# Designing a minibinder against a DUF5611 domain-containing protein

The site on this DUF5611 domain-containing protein mixes nonpolar side chains with acidic ones on a largely helical surface. A binder has to cover the nonpolar groups while leaving the carboxylates in water or giving them polar partners.

Target sequence: MREYKMRRGEHLEDRVPDMEAFVEEYFGEVTDTEDYEGNDLLVVDDPDNPVFDRVVAGRVEYGSKKDKIALHIDERPAEDVIAEGNVDAAEDAVAIKNDFLEEATDRDAKARRDSLKRSVEDDADAPDNV

Starting binder, 72 residues: QSFFSEAVLALLSPETREQIEKAYEALQKKNGLKISLDAFYERAAIRAEENDESFKNSNILIVAKEFIDELQ

The predicted pose of the binder on its target:
Amino acid sequence: MREYKMRRGEHLEDRVPDMEAFVEEYFGEVTDTEDYEGNDLLVVDDPDNPVFDRVVAGRVEYGSKKDKIALHIDERPAEDVIAEGNVDAAEDAVAIKNDFLEEATDRDAKARRDSLKRSVEDDADAPDNV
Amino acid sequence: QSFFSEAVLALLSPETREQIEKAYEALQKKNGLKISLDAFYERAAIRAEENDESFKNSNILIVAKEFIDELQ
Repeated sequence: MREYKMRRGEHLEDRVPDMEAFVEEYFGEVTDTEDYEGNDLLVVDDPDNPVFDRVVAGRVEYGSKKDKIALHIDERPAEDVIAEGNVDAAEDAVAIKNDFLEEATDRDAKARRDSLKRSVEDDADAPDNV
Repeated sequence: QSFFSEAVLALLSPETREQIEKAYEALQKKNGLKISLDAFYERAAIRAEENDESFKNSNILIVAKEFIDELQ
């Protein structure tokens, strides 16, 4: 599970007022929830893209700072995707993750990557990159 | 030439190496492409290093697609 911080001046509740609808738009039908540090994250057990096996995503609440968006993607083994003839879905899989995170946070993959390179482990939140 | 490839391969986890090799075998079985394991491995390892993230399988698949497209 990885958490992603908002761009300065942005708030997750403003950008994503309906988390379930947002997660479903990118990954597919939400069918379950999973506890993560006291937050009920949304589970997509059968994602629309054949590269994805399972997606867990949602809001992580903080008392003293802005909420973050959490995302974890279990990918199917590459050999299985190839054997099924679904290699063409791979570019979309990368784009879906990047678009989901950019829309939620107002930070693109480059900004997330650049922020990670500048920060030490005790500086602000540590964003992921792509 | 191959020196860059050795340095990159030395940094990959055993799990990542295995995933790349299994993908290559599946690609050869499914598509029958005339590519070397070394060529596939090098491009997959470079792409994985540039992205530095949990999308290892997606990056391997993009490389597989690139070889399919280049050889058609």

Every structure and outcome here is a prediction, with no measured affinity behind it. Each step makes substitutions in the reference, meaning the best design so far, and is judged against it. Residues belong to the binder unless identified as the target's.

Step 1. L27W is strongly disfavored by the calculation, so the starting design remains the reference. Leu27, in helix 2, rests against target Ile82, whereas the tryptophan variant cannot be placed reliably on the target. The indole ring is probably too large for the space that leucine fills.

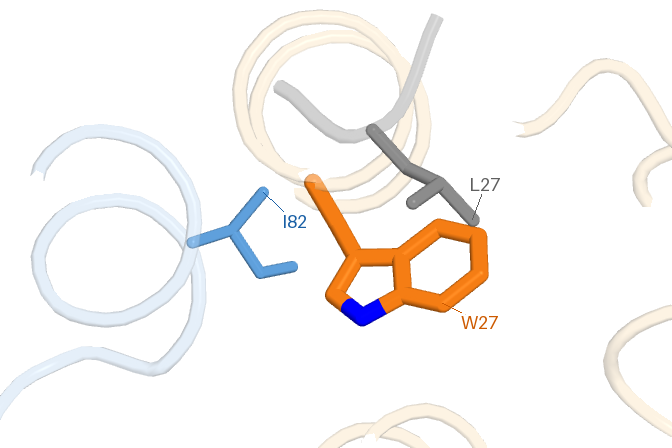
L27W beside target Ile82, with the variant laid onto the earlier pose, the old side chain gray, the new one orange and the target blue. In every panel, a dashed line is a polar contact in that particular model; the text follows the consensus of the predictions, so the two can differ.

Step 2. Q28I+N31Y scores above the start and becomes the reference. Both positions lie in helix 2, and position 28 makes no lasting target contact before or after. Unlike Asn31, Tyr31 grazes target Ile82, Gly85 and Val87. Its ring may help cover this nonpolar patch, but the contact is light and the two substitutions are not tested separately.

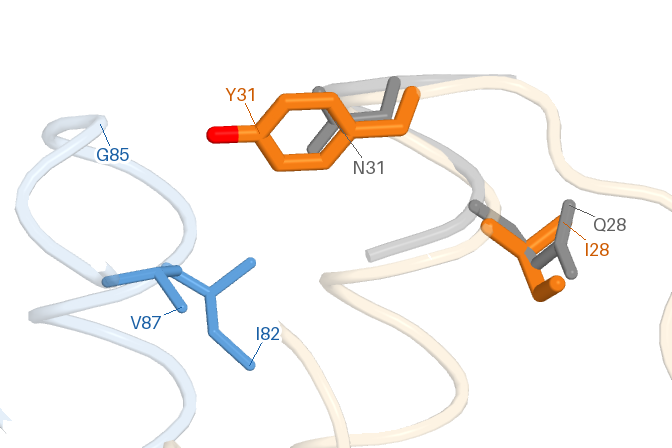
Q28I+N31Y with target Ile82, Gly85 and Val87.

Step 3. With K56H+I68V, predicted affinity falls, and the pair is dropped. Loop residue 56 keeps its backbone hydrogen bond to target Glu75. In helix 4, the shorter Val68 loses the contact that Ile68 makes with target Val87. That loss may outweigh two gains elsewhere: a salt bridge from Glu53 to target Arg2, and Lys65 touching target Glu91.

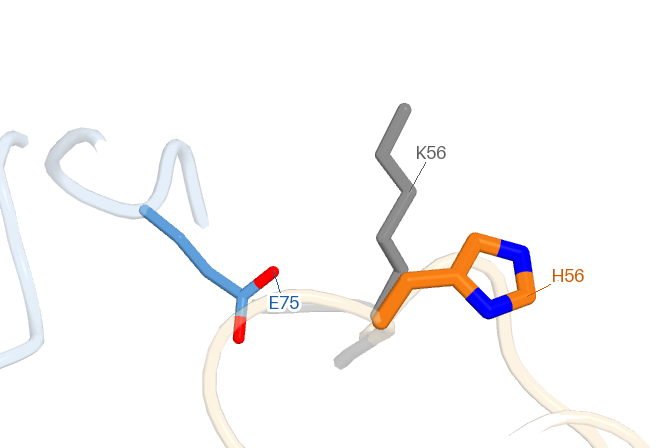
K56H next to target Glu75.

Step 4. A26V+N57T scores about level with the reference, which stays in place. Val26, in helix 2, keeps alanine's contacts with target Glu79 and Ile82 and adds target Ala83. Thr57, in helix 4, preserves the hydrogen bonds to target Glu75 and Arg76 and reaches target Ala78, while Ile62 loses target Val94. Added contacts at the substituted positions do not guarantee a net gain.

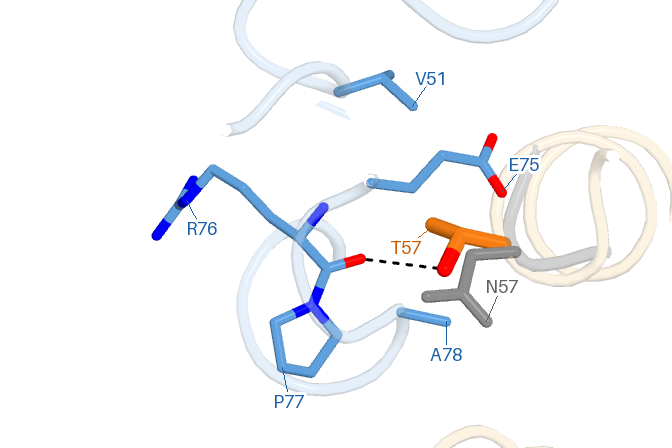
N57T among target Val51, Glu75, Arg76, Pro77 and Ala78.

Step 5. The predicted effect of A26L+I68T is strongly negative, and neither substitution is kept. In the reference, Ala26 lies against target Glu79 and Ile82, and Ile68 against target Val87; the variant has no dependable binding geometry. Leucine may crowd the first spot, or the smaller, polar threonine may cover the second poorly.

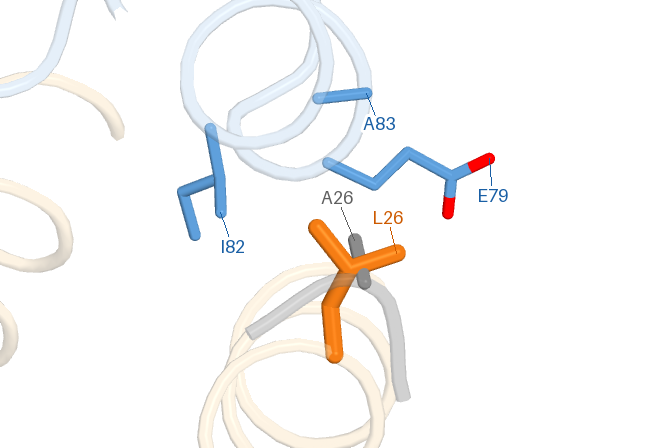
A26L with target Glu79, Ile82 and Ala83.

Step 6. A23V+I60A scores far below the reference and is discarded. Ala23, in helix 2, just brushes target Ala78, Glu79 and Ile82, while Ile60, in helix 4, sits on target Ala78. The variant yields no trustworthy complex, so crowding at 23 and lost nonpolar packing at 60 are only possible explanations.

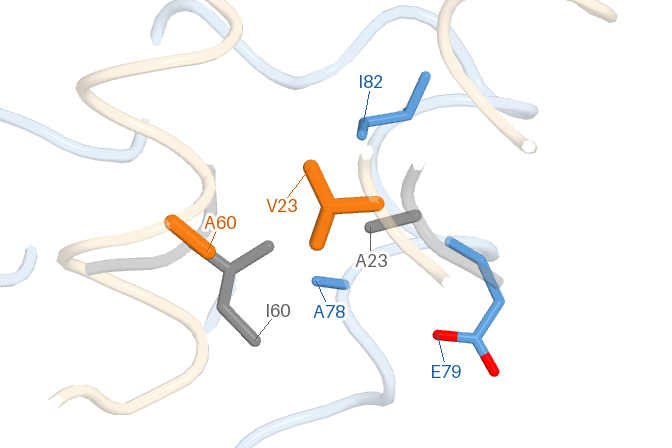
A23V+I60A near target Ala78, Glu79 and Ile82.

Step 7. D52A+N57D+N59G+I60V is disfavored, leaving the reference unchanged. Loop position 52 and helix 4 position 59 give up faint contacts, and Val60 still meets target Ala78. Asp57 puts a negative charge near target Glu75 and Glu79, where asparagine is neutral. Repulsion is a plausible cost, although glycine at 59 could also loosen the helix.

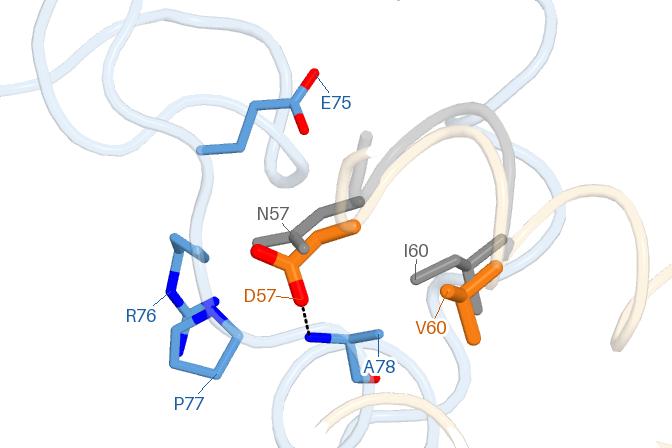
N57D+I60V with target Glu75, Arg76, Pro77 and Ala78.

Step 8. Predicted affinity rises with N57P, which is carried forward. Asn57 hydrogen-bonds to target Glu75 and the backbone of target Arg76; proline trades those bonds for packing along target residues Glu75 to Ala78. Elsewhere, Glu53 gains a salt bridge to target Arg2, and Lys56 approaches the like-charged target Lys97. Here the gain belongs to a single substitution, perhaps because the rigid ring both fits this surface and steadies the beginning of helix 4.

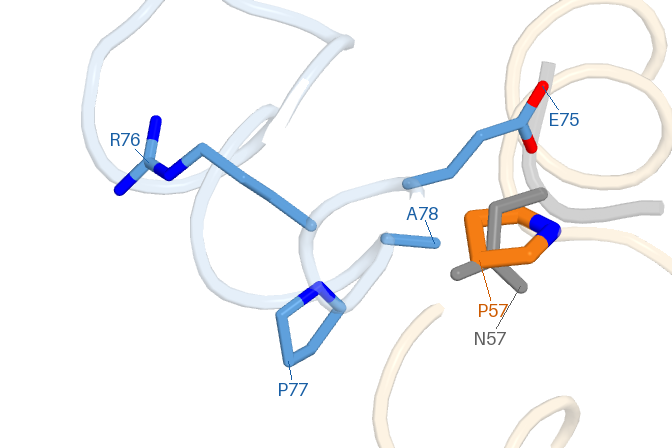
N57P against target Glu75, Arg76, Pro77 and Ala78.

Step 9. Y31W+D52E has a large negative predicted effect and is set aside. Trp31 loses tyrosine's light contacts with target Ile82, Gly85 and Val87. Asp52 only skims target Arg113, whereas Glu52 lies against it and forms salt bridges with target Arg2 and Arg112. These contacts do not readily explain so large a drop, though exposed salt bridges often contribute little.

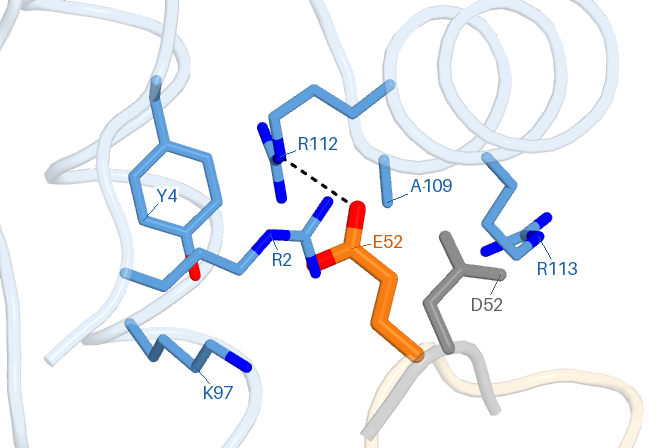
D52E with target Arg2, Arg112, Arg113 and their neighbors, the old binder laid onto the new pose.

Step 10. S58N+L61V is favored by the calculation and gives the next reference. In helix 4, Asn58 gives up serine's side-chain hydrogen bond to target Glu75 but keeps the backbone one. It also touches target Val51 and Ala90 and hydrogen-bonds to the latter's backbone. Val61 retains target Ala78, Val81 and Ala90, exchanging target Val51 and Ile82 for Val87. Ala64 now reaches target Ile82, while Lys30 loses its hydrogen bond to target Ala83. The two substitutions may be complementary, one residue growing as its neighbor shrinks.

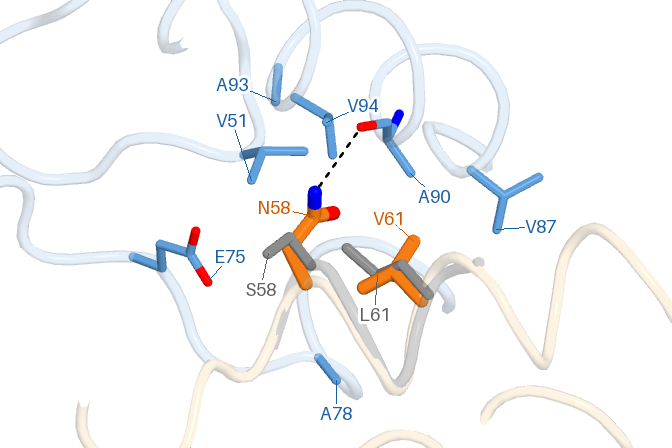
S58N+L61V amid target Val51, Glu75, Ala78, Val87 and Ala90.

Step 11. F3Y+K22R+K56E+N59D is superior by the score, and all four substitutions enter the reference. Loop position 3 and position 59 stay off the target, and Arg22, in helix 2, meets target Glu79 just as lysine does. Glu56 removes a positive charge near target Lys97, but replaces packing against target Glu75 with a like-charge approach. Lys65 also loses its salt bridge to target Asp88. The contacts leave this gain unexplained.

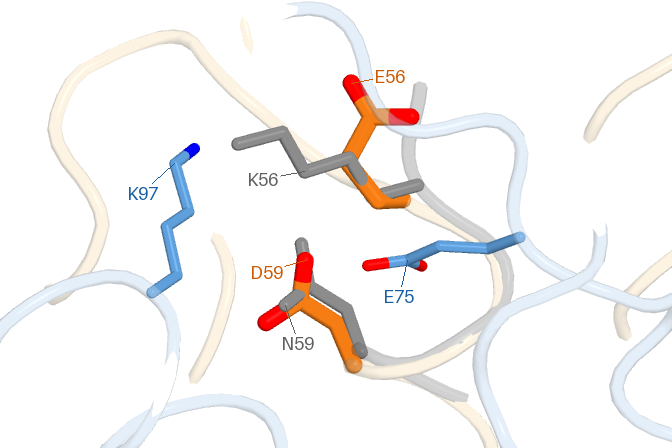
K56E+N59D with target Glu75 and Lys97.

Step 12. Predicted affinity falls sharply with A23Y+L27M+E56T+N58E, so the reference stands. No convincing bound arrangement emerges. Tyrosine adds considerable bulk where Ala23 already skirts the target, and glutamate brings charge to where Asn58 meets target Val51, Glu75 and Ala90. Either could be costly, but so could replacing Leu27 against target Ile82 or altering the loop at 56.

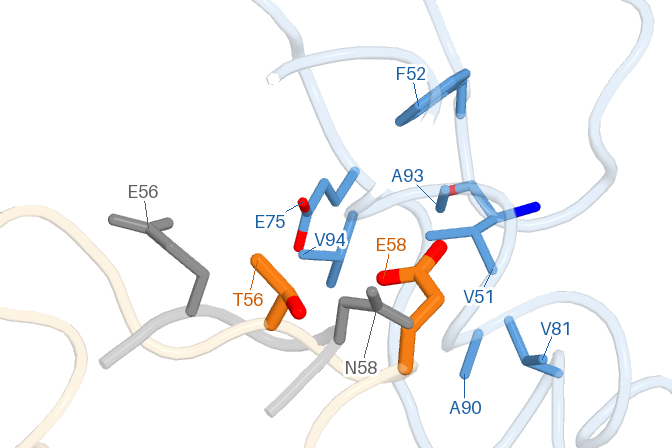
E56T+N58E near target Val51, Glu75 and Ala90, with the variant laid onto the earlier pose.

Step 13. P57Y+N58R is far inferior by the score and is not retained. Tyr57 extends proline's contact with target Glu75 to target Arg76 and Pro77. Arg58 forms a salt bridge with target Glu75, but sits near the positive target Lys97 and loses asparagine's contacts with target Val51 and Ala90. Gln19 and Asp52 gain contacts, while Tyr31 leaves target Ile82. The larger side chains may be shifting the binder out of a better fit.

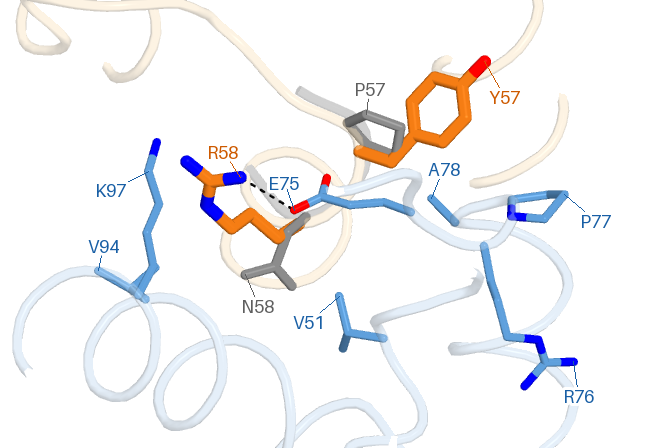
P57Y+N58R with target Val51, Glu75, Arg76, Pro77, Val94 and Lys97.

Step 14. The calculation strongly disfavors R22E+P57V, and the reference holds. Glu22 still touches target Glu79, but now sets acid against acid. Val57 contacts target Glu75, Pro77 and Ala78, and Glu56 gains a salt bridge to target Lys97. Repulsion at 22, the loss of proline's rigidity, or both may outweigh the added contacts.

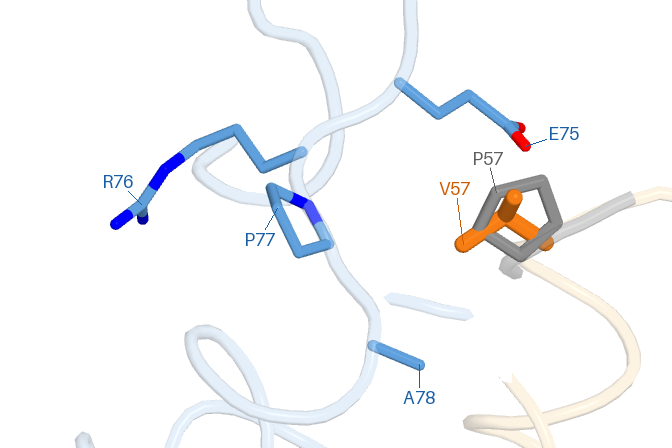
P57V beside target Glu75, Arg76, Pro77 and Ala78.

Step 15. D52A+S54E+N58S+V61L leaves predicted affinity essentially unchanged and is not adopted. Positions 58 and 61 revert to their starting residues and contacts, and Tyr31 and Ala64 lose target Ile82. In the loop, Ala52 gives up a salt bridge to target Lys117, while Glu54 gains one to target Arg2 and Glu53 one to target Arg112. The loop changes may offset the reversal of step 10.

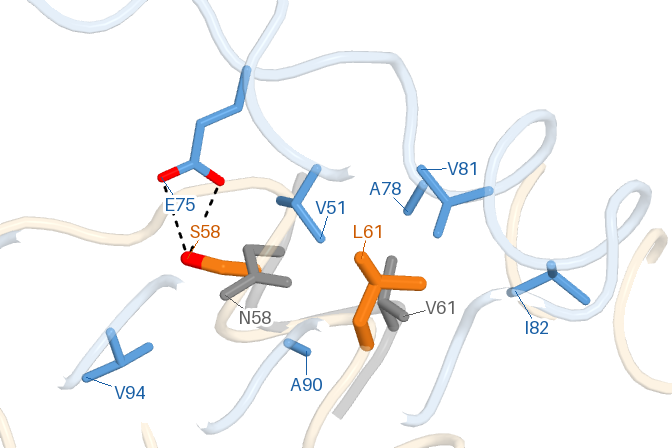
N58S+V61L among target Val51, Glu75, Ala78, Val81, Ile82 and Ala90.

Step 16. E56Q+N58F scores far below the reference and goes no further. Gln56 removes the like charge beside target Glu75 and hardly contacts it. Phe58 keeps target Val51 and reaches target Val94 and Lys97, but loses both the packing and the hydrogen bond with target Ala90. As in steps 12 and 13, a larger residue at 58 accompanies a steep drop, which suggests limited room, though it is never tested alone.

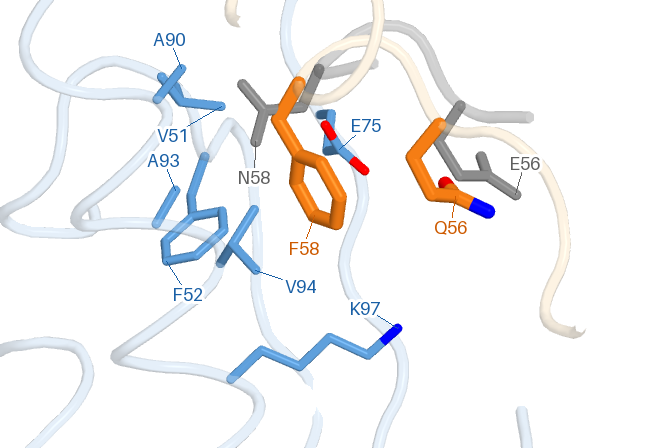
E56Q+N58F with target Val51, Glu75, Ala90, Val94 and Lys97.

Step 17. For A26H+Y31F the predicted effect is negative, and the reference is kept. His26 touches target Glu79 but loses alanine's contact with target Ile82. Phe31 only grazes that same isoleucine, against which Tyr31 rests. Poorer coverage of this nonpolar side chain is a reasonable explanation, and either substitution could contribute.

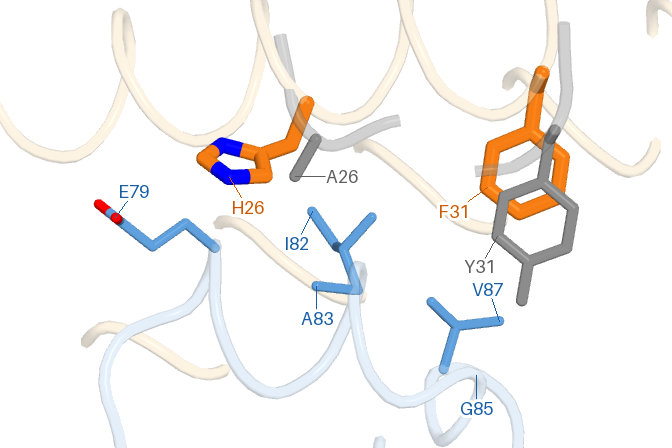
A26H+Y31F with target Glu79, Ile82, Ala83, Gly85 and Val87.

The best design overall is the reference from step 11. It carries F3Y+K22R+Q28I+N31Y+K56E+N57P+S58N+N59D+L61V, scores far above the start and has a confidently predicted interface.

Final sequence: QSYFSEAVLALLSPETREQIERAYEALIKKYGLKISLDAFYERAAIRAEENDESFEPNDIVIVAKEFIDELQ

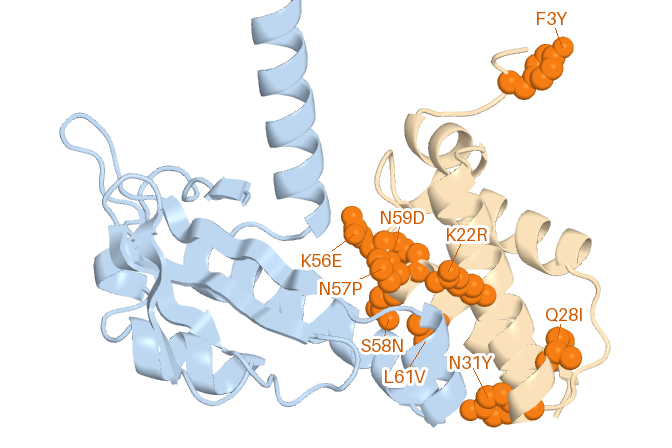
The final complex, with the target pale blue, the binder pale orange and side chains that differ from the start as orange spheres.

The predictions favor a binder that covers the target's nonpolar patch with two closely fitting helices. On helix 2, a small Ala26, an aliphatic Leu27 and an aromatic Tyr31 gather around target Ile82, flanked by Arg22 on target Glu79 and Lys30 on target Ala83. On helix 4, the nonpolar Ile60, Val61, Ile62, Ala64 and Ile68 cover target Ala78, Val81, Ile82, Val87 and Ala90, with Lys65 alongside target Val87 and Asp88.

At the beginning of helix 4, they favor proline at 57, the only gain traced to a single substitution. Position 58 appears to suit a compact polar residue, with asparagine reaching the backbone of target Ala90 when paired with Val61. Loop Asp52 pairs with target Lys117, but new loop salt bridges are no reliable sign of higher predicted affinity.

The clearest thing to avoid is tryptophan at 27. With less certainty, because the substitutions come in groups, the predictions also argue against added bulk at 23, residues larger than valine at 26 or asparagine at 58, tryptophan at 31, shorter side chains at 60 and 68, and acids at 22 or 57, close to target Glu79 and Glu75.